# A minibinder for a HEPN domain-containing protein

The target is a HEPN domain-containing protein from Acidaminococcaceae.

Target sequence: MLPEQDVLSKRRMEQAKQCLVSADTLLKINDLRGAVNRAYYAVFHAMRSVLILEGKDFAKHSGVISYFRREYIKTGIFTVDISDTITELFNNRSSGDYDDYFDFTEEEVRDMIGEAEQFVSVIGAYHEKR

Starting binder sequence: DREVIRRLRALKRRMRRLRRLARRARRAGDREAFRRYARAHRAVRRRFSRLLERWYAASGLSDEEFERLLALVQ

Folding the sequences together gives this model.
Amino acid sequence: MLPEQDVLSKRRMEQAKQCLVSADTLLKINDLRGAVNRAYYAVFHAMRSVLILEGKDFAKHSGVISYFRREYIKTGIFTVDISDTITELFNNRSSGDYDDYFDFTEEEVRDMIGEAEQFVSVIGAYHEKR
Amino acid sequence: DREVIRRLRALKRRMRRLRRLARRARRAGDREAFRRYARAHRAVRRRFSRLLERWYAASGLSDEEFERLLALVQ
């Protein structure tokens, strides 16, 4: 692990935390779609904070997610429960052909933010322990 | 493993039925019914992905099999 990788990793964790703050703010002003988007990006940046320690960088979100699952979840470094958070937030951030019917409740979005917060906390603990 | 496959198949059948009902409600302009079916579909989809992810973590699936099956519900 190179020193610049550690600096970038810390920046990605800061980005993740900023996304959580944004998600909470957007929820409070009833921008539910925006809040879900920020919750997903919090999880995304947290994953990138781990991958950059190996010098891994992927052009597509799917590459980041697949690599993280294979190398950090299937291996037992992280529990399978946080893989479920990735999948749920990835799926929920896009309505696809149903964009005119954003149908999540405020309570559901609050729960999604809580899951993203737990994910970022787990990644933070990993960084502290390593 | 036969039990896991049966559970995944049952969940997938339920997802197809709920998606069909949601689409029908959308075409009818019935927003309340659409929201109800969409929420139910998301709950079943989450149960499917959770079961699949646990099976993958327990080494019941190759990386390629896991990704193909997960793509069915994404």
């Amino acid at each position: 692990m190179l020193p610049e990788q550690d600096v970038l990793s810390k920046r990605r964790m800061e980005q993740a935390k900023q996304c959580l703050v944004s998600a909470d703010t957007l929820l409070k002003i009833n921008d539910l779609r925006g809040a879900v988007n920020r919750a997903y990006y919090a999880v995304f940046h947290a994953m990138r904070s781990v991958l950059i320690l190996e010098g891994k960088d992927f052009a597509k979100h799917s590459g980041v997610i697949s690599y993280f699952r294979r190398e950090y979840i299937k291996t037992g470094i992280f529990t399978v429960d946080i893989s479920d958070t990735i999948t749920e937030l990835f799926n929920n951030r896009s309505s696809g052909d149903y964009d005119d019917y954003f149908d999540f409740t405020e309570e559901e979005v609050r729960d999604m933010i809580g899951e993203a917060e737990q994910f970022v906390s787990v990644i933070g603990a990993y960084h502290e322990k390593r | 493993d036969r039990e896991v496959i049966r559970r995944l198949r049952a969940l997938k059948r339920r997802m197809r039925r709920l998606r069909r009902l949601a689409r029908r409600a959308r075409r009818a302009g019935d927003r309340e019914a659409f929201r109800r079916y969409a929420r139910a579909h998301r709950a079943v989809r989450r149960r499917f992905s959770r079961l699949l992810e646990r099976w993958y973590a327990a080494s019941g699936l190759s990386d390629e099999e896991f990704e193909r099956l997960l793509a069915l519900v994404q």

All structures and binding effects described here are computed predictions, not experimental measurements.

## Helices 2 and 3 against the target's helices

Trial 1 makes the edit L70A in the binder's helix 3, where Leu70 only grazes target Arg69 and Thr87. The calculation is indifferent, so the starting design remains the reference, the best design so far and the basis for the next edit. Ala70 has no lasting contact with the target, and the leucine probably contributes little.

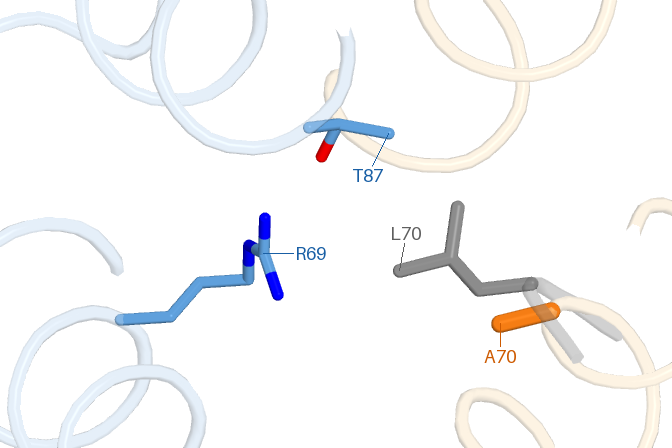
L70A beside target Arg69 and Thr87, with the old side chain in gray, the new one in orange and target residues in blue. Dashes in these pictures mark polar contacts in a single prediction; the text counts only contacts that most of the models share.

Trial 2 combines R39V, E53I, S59G and Q74R. In binder helix 2, Arg39 forms a salt bridge with target Glu108, while Glu53 rests on target Ser83 and hydrogen-bonds to Thr87 and the Asp84 backbone, close to that aspartate's negative charge. In the binder's loops, Ser59 brushes target Lys74, and Gln74 brushes target Thr87, Phe90 and Asn91.

The combination is favored by the calculation, and all four edits enter the reference. Ile53 keeps the packing on Ser83, Arg74 lies against Phe90, Val39 hardly reaches Glu108, and Gly59 has no steady partner. Binder Arg45 gains a salt bridge with target Glu88, while binder Ala57 leaves target Val80. Relief of repulsion near Asp84 and better packing on Phe90 are both plausible reasons, but no single edit can be credited.

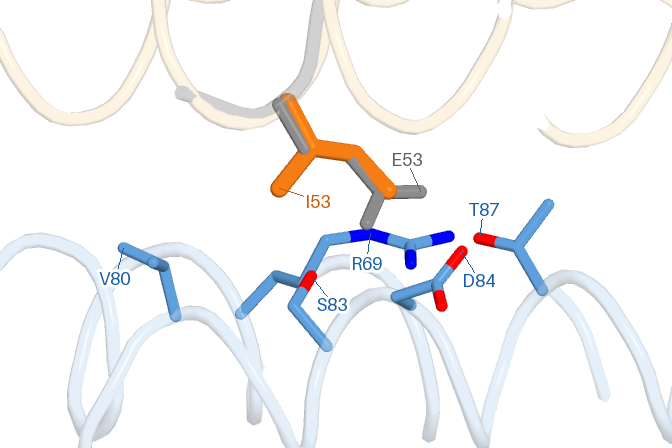
E53I among target Arg69, Val80, Ser83, Asp84 and Thr87.

In trial 3, D63E lengthens an acid in helix 3 that packs against target Arg70 and pairs with target Lys74. The result is about even, and Asp63 stays. Glu63 moves its salt bridge to Arg70, which looks like an equal trade between basic partners.

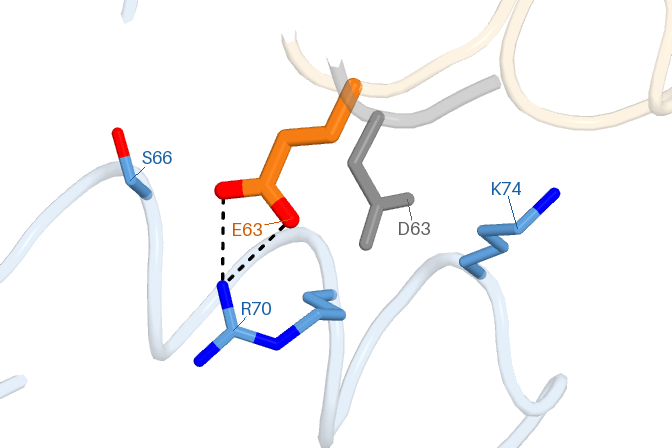
D63E with target Ser66, Arg70 and Lys74.

Trial 4 brings together R26H, I53E, E67H and V73Y. In the reference, Arg26 of helix 1 lies on target Tyr101, Ile53 on target Ser83, Glu67 hydrogen-bonds to target Ser66, and Val73 skims target Asn91. This set is strongly disfavored by the calculation and is dropped. The binder can no longer be placed reliably, so there are no new contacts to interpret. Returning an acid near target Asp84 and removing the partner of Ser66 are suspects, though neither is isolated here.

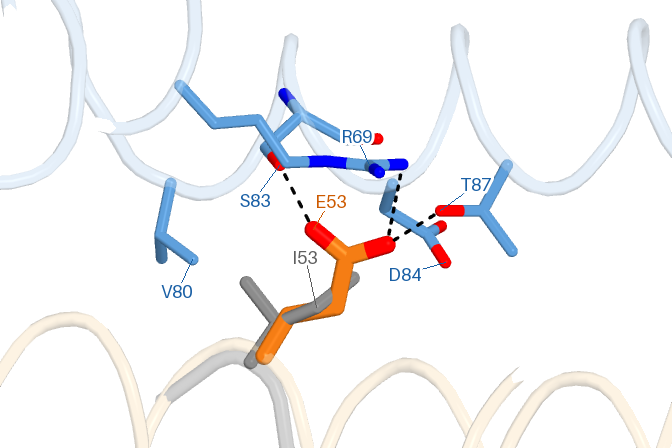
I53E with target Arg69, Val80, Ser83, Asp84 and Thr87.

## The arginines of helices 1 and 2

Trial 5 is R50K, in helix 2, where Arg50 both packs against and forms a salt bridge with target Asp84. The calculation has no clear preference, so the reference keeps arginine. Lys50 makes only glancing contact with Asp84; farther away, binder Arg19 loses target Asp97 and binder Phe34 loses target Tyr98. A positive charge near Asp84 may be enough without a close ion pair.

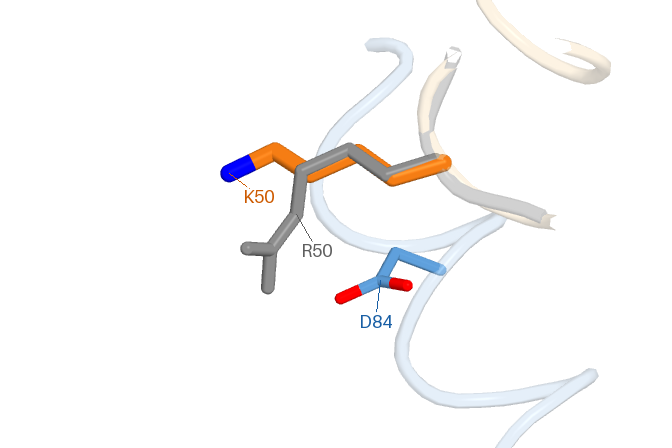
R50K next to target Asp84.

Trial 6 reverses a charge in helix 1 with R19E. Arg19 lies against target Asp97 and forms a salt bridge with it. Predicted binding is essentially unchanged, and the edit is not kept. Glu19 finds no stable partner, and the bridge from binder Arg45 to target Glu88 also disappears. The Asp97 pair seems dispensable, as salt bridges exposed to water often are.

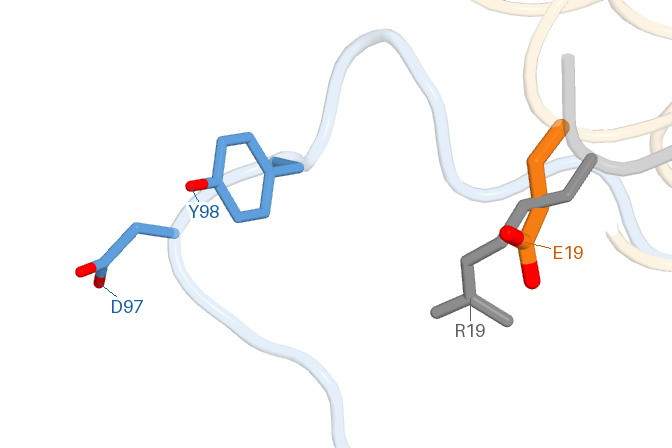
R19E near target Asp97 and Tyr98.

With R26I, trial 7 replaces the arginine resting on target Tyr101 by a branched hydrocarbon. It is neither favored nor disfavored by the calculation, and the reference stands. Ile26 touches target Tyr98 as well as Tyr101, so extra nonpolar contact with this loop apparently buys little.

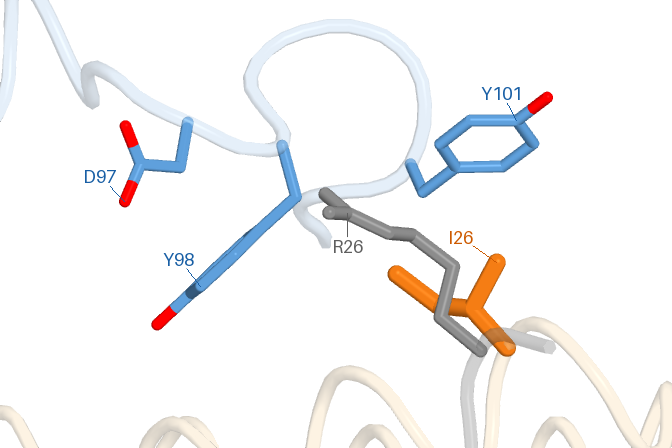
R26I with target Asp97, Tyr98 and Tyr101.

Trial 8, R45Q, alters a helix 2 arginine that pairs with target Glu88, leans on Asn91 and hydrogen-bonds to Asn92. The variant comes out level with the reference and is set aside. Gln45 holds none of those contacts, and binder Arg46 loses its bridges to target Asp84 and Glu115. New bridges, from binder Arg26 to target Asp100 and from binder Arg54 to Asp84, may compensate, since so acidic a surface offers alternative pairings.

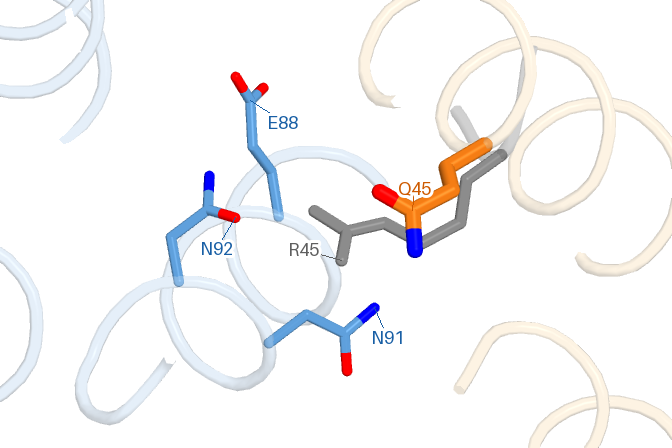
R45Q facing target Glu88, Asn91 and Asn92.

Trial 9 applies R50I to the arginine that packs and pairs with target Asp84. The edit is disfavored by the calculation, so Arg50 remains. Ile50 still touches Asp84 but cannot form a salt bridge, and new packing of binder Ile53 on target Val80 does not make up the difference. Since lysine is tolerated here, the likely cost is setting a nonpolar group, in place of a positive one, against a carboxylate.

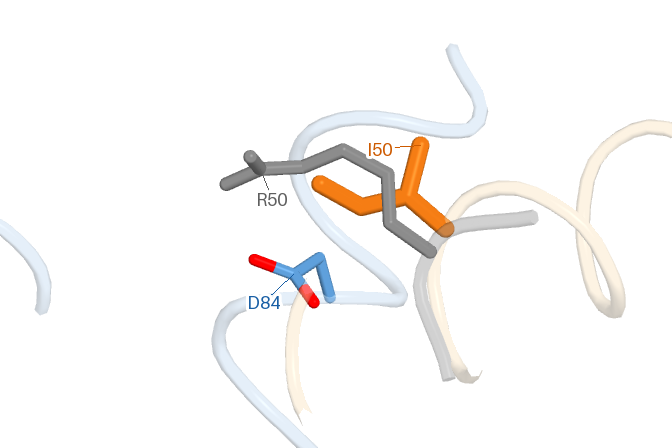
R50I next to target Asp84.

In trial 10, R26E puts an acid where Arg26 meets target Tyr101. The calculation sees little difference, and the reference is unchanged. Glu26 still rests on Tyr101, although binder Phe34 slips off target Tyr98. With basic, nonpolar and acidic residues faring alike, charge appears unimportant at position 26.

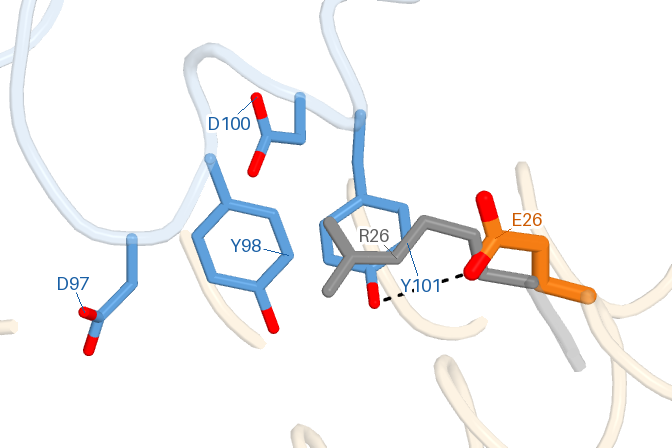
R26E with target Asp97, Tyr98, Asp100 and Tyr101.

## The flanks, from target Ser66 to the Tyr98 loop

Trial 11 makes the edit E67R in helix 3, where Glu67 hydrogen-bonds to target Ser66. The calculation disfavors it, and the glutamate is retained. Arg67 has no persistent contact. Binder Arg19 and Phe34 also lose target Asp97 and Tyr98, respectively, but those same losses carry no penalty in trial 5. The likelier causes are the missing hydrogen bond and a positive charge brought toward target Arg69 and Arg70.

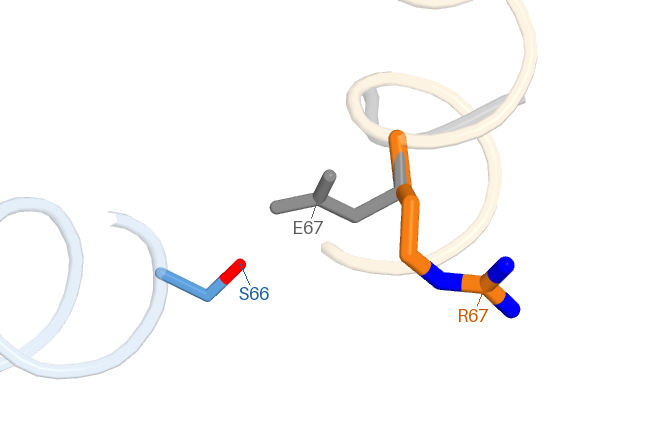
E67R beside target Ser66.

Trial 12 combines R19E, F34Y, R50W and Y56R. Binder Arg19 and Arg50 pair with target Asp97 and Asp84, respectively; Phe34 sits against target Tyr98, Tyr101 and Asp103; and Tyr56 lies on target Lys74. Heavily disfavored by the calculation, the variant is discarded. It has no trustworthy bound arrangement, so any explanation is tentative. R19E alone is neutral, while Trp50 removes the charge near Asp84 and Arg56 would face a like charge in Lys74.

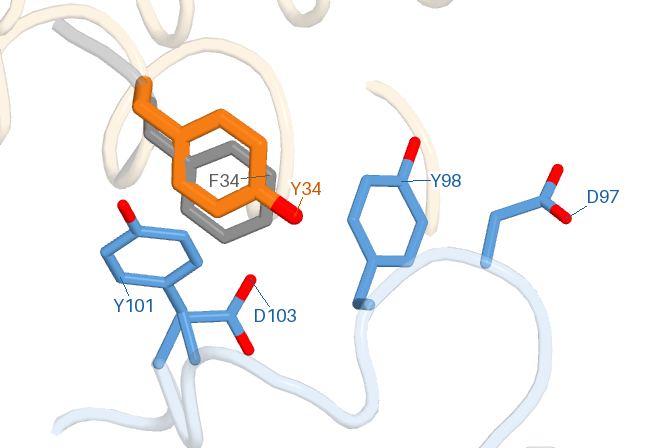
F34Y, with the variant laid onto the earlier design's pose, near target Asp97, Tyr98, Tyr101 and Asp103.

Trial 13 tests R54H in helix 2. Arg54 lies on target Val80 and forms a salt bridge with target Asp81. The outcome is roughly a tie, leaving arginine in place. His54 keeps the Val80 contact without the bridge, and binder Ile53 gains packing on target Asp84. Either the bridge is worth little or the added packing offsets its loss.

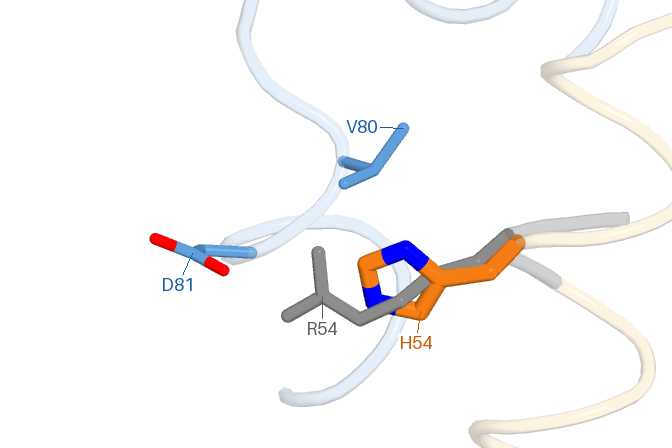
R54H with target Val80 and Asp81.

Trial 14 takes F34Y alone, adding a hydroxyl to the helix 2 ring that contacts target Tyr98, Tyr101 and Asp103. The calculation treats it as neutral, and it is not carried forward. Tyr34 retains only Tyr101, and binder Arg19 loses its bridge to target Asp97, again suggesting a forgiving loop. The large setback in trial 12 therefore probably involves R50W, Y56R or an interplay among the edits.

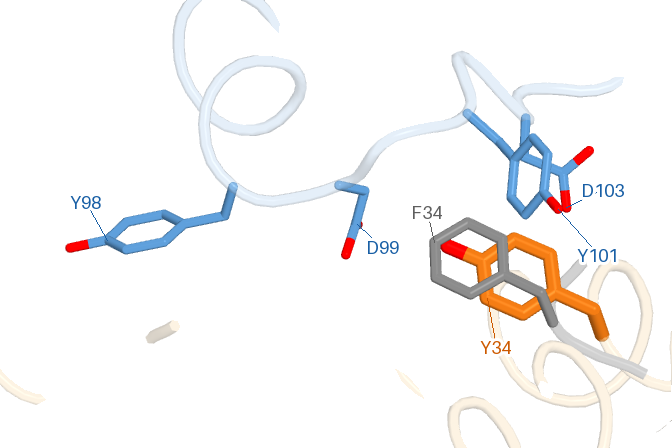
F34Y among target Tyr98, Asp99, Tyr101 and Asp103.

Trial 15 groups V39L, L61A, F66W and R74K. Binder Val39 and Leu61 lightly touch target Glu108 and Lys74, respectively, while Phe66 of helix 3 lies against target Arg69 and the terminal Arg74 against target Phe90. The group is disfavored by the calculation by a wide margin, and none of it is kept. No dependable complex emerges. Tryptophan may be too bulky beside Arg69, or lysine may suit Phe90 less than a flat guanidinium does, but the effects cannot be separated.

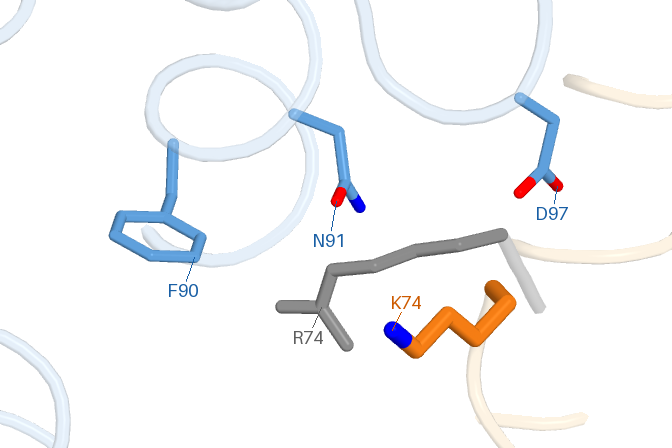
R74K with target Phe90, Asn91 and Asp97.

## Along helix 2, at target Thr105 and Asp84

Trial 16 introduces R35Q where Arg35 rests against target Thr105. This edit is favored by the calculation and joins the reference. Gln35 keeps the same contact, while binder Arg19 loses its bridge to target Asp97 and binder Phe34 comes away from target Tyr98 and Tyr101. The contacts do not explain the gain, although a shorter, neutral polar side chain may sit more easily by the threonine.

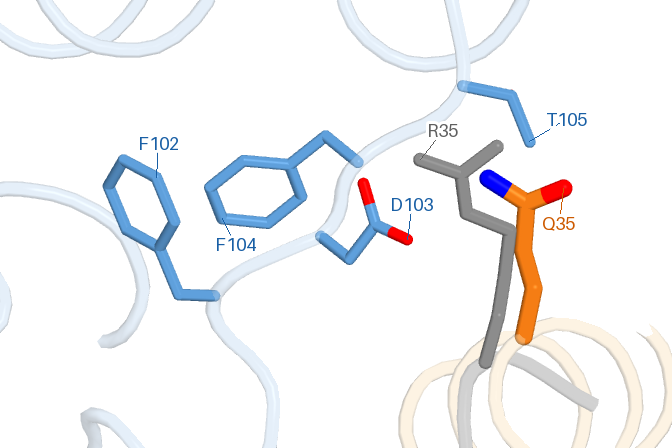
R35Q beside target Phe102, Asp103, Phe104 and Thr105.

In trial 17, Q35Y exchanges that glutamine on target Thr105 for an aromatic ring. It is disfavored by the calculation, so Gln35 stays. Tyr35 packs against target Asp103 instead, and binder Phe34 regains target Tyr101. The rigid ring may fit poorly at Thr105, which both glutamine and arginine can contact.

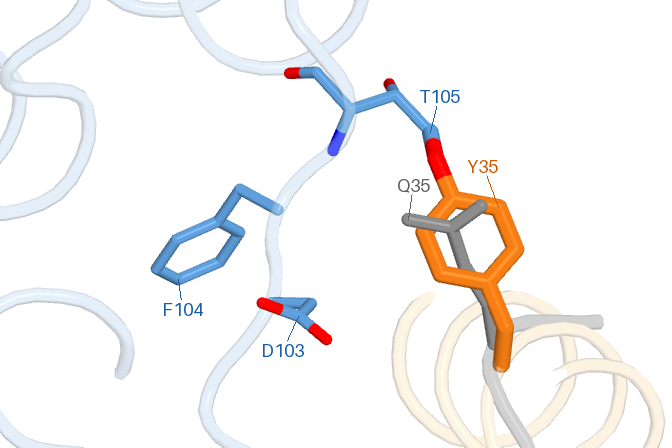
Q35Y beside target Asp103, Phe104 and Thr105.

Trial 18 makes the edit R50K in the reference carrying Gln35, where Arg50 forms a salt bridge with target Asp84. The calculation favors the lysine, which is adopted. Lys50 packs against Asp84, and binder Arg54 gains a bridge to that aspartate as binder Arg46 gives one up. The same edit is neutral in trial 5, so its value seems to depend on the background. Here it may preserve the local positive charge while letting the neighboring arginines pair more comfortably.

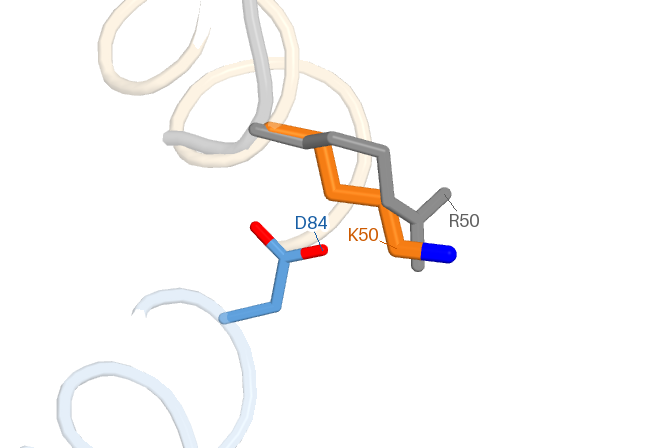
R50K against target Asp84.

## The interface as a whole

The best design is that of trial 18, carrying R35Q, R39V, R50K, E53I, S59G and Q74R. It is strongly favored by the calculation over the start, and its interface is predicted with confidence.

Final binder sequence: DREVIRRLRALKRRMRRLRRLARRARRAGDREAFQRYAVAHRAVRRRFSKLLIRWYAAGGLSDEEFERLLALVR

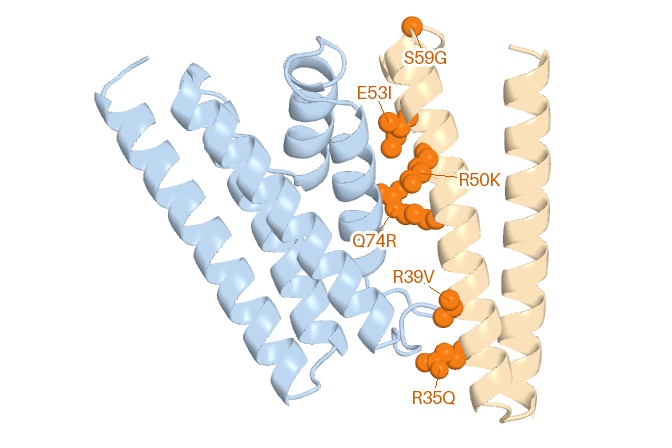
The whole final complex, with the target in pale blue, the binder in pale orange and side chains that differ from the start as orange spheres.

The predictions favor a basic face on binder helix 2 against the target's acidic helices. Binder Arg42 pairs with target Glu108, Arg45 with Glu88, Arg46 with Glu115, and Arg54 with Asp81 and Asp84. This network tolerates replacing Arg45 or Arg54 singly, but position 50 does better with a positive side chain than with isoleucine, and best with lysine once Gln35 is present. At position 35, glutamine on target Thr105 is preferred to arginine or tyrosine. Nonpolar Ile53 on target Ser83 and Arg74 on target Phe90 belong to the favored pattern, though neither is tested alone.

Near the target's basic patch, the preferred chemistry turns acidic and aromatic. Binder Glu67 hydrogen-bonds to target Ser66, either acid serves at position 63, and binder Tyr56 and Phe66 lie against target Lys74 and Arg69. Those rings are changed only within groups of edits, all strongly disfavored, so keeping them is the cautious choice. Binder positions 19, 26 and 34 accept every single edit tried.

For predicted binding, the things to avoid are a hydrophobic residue at binder position 50, arginine at 67, tyrosine at 35 and, less certainly, an acid at 53 beside target Asp84.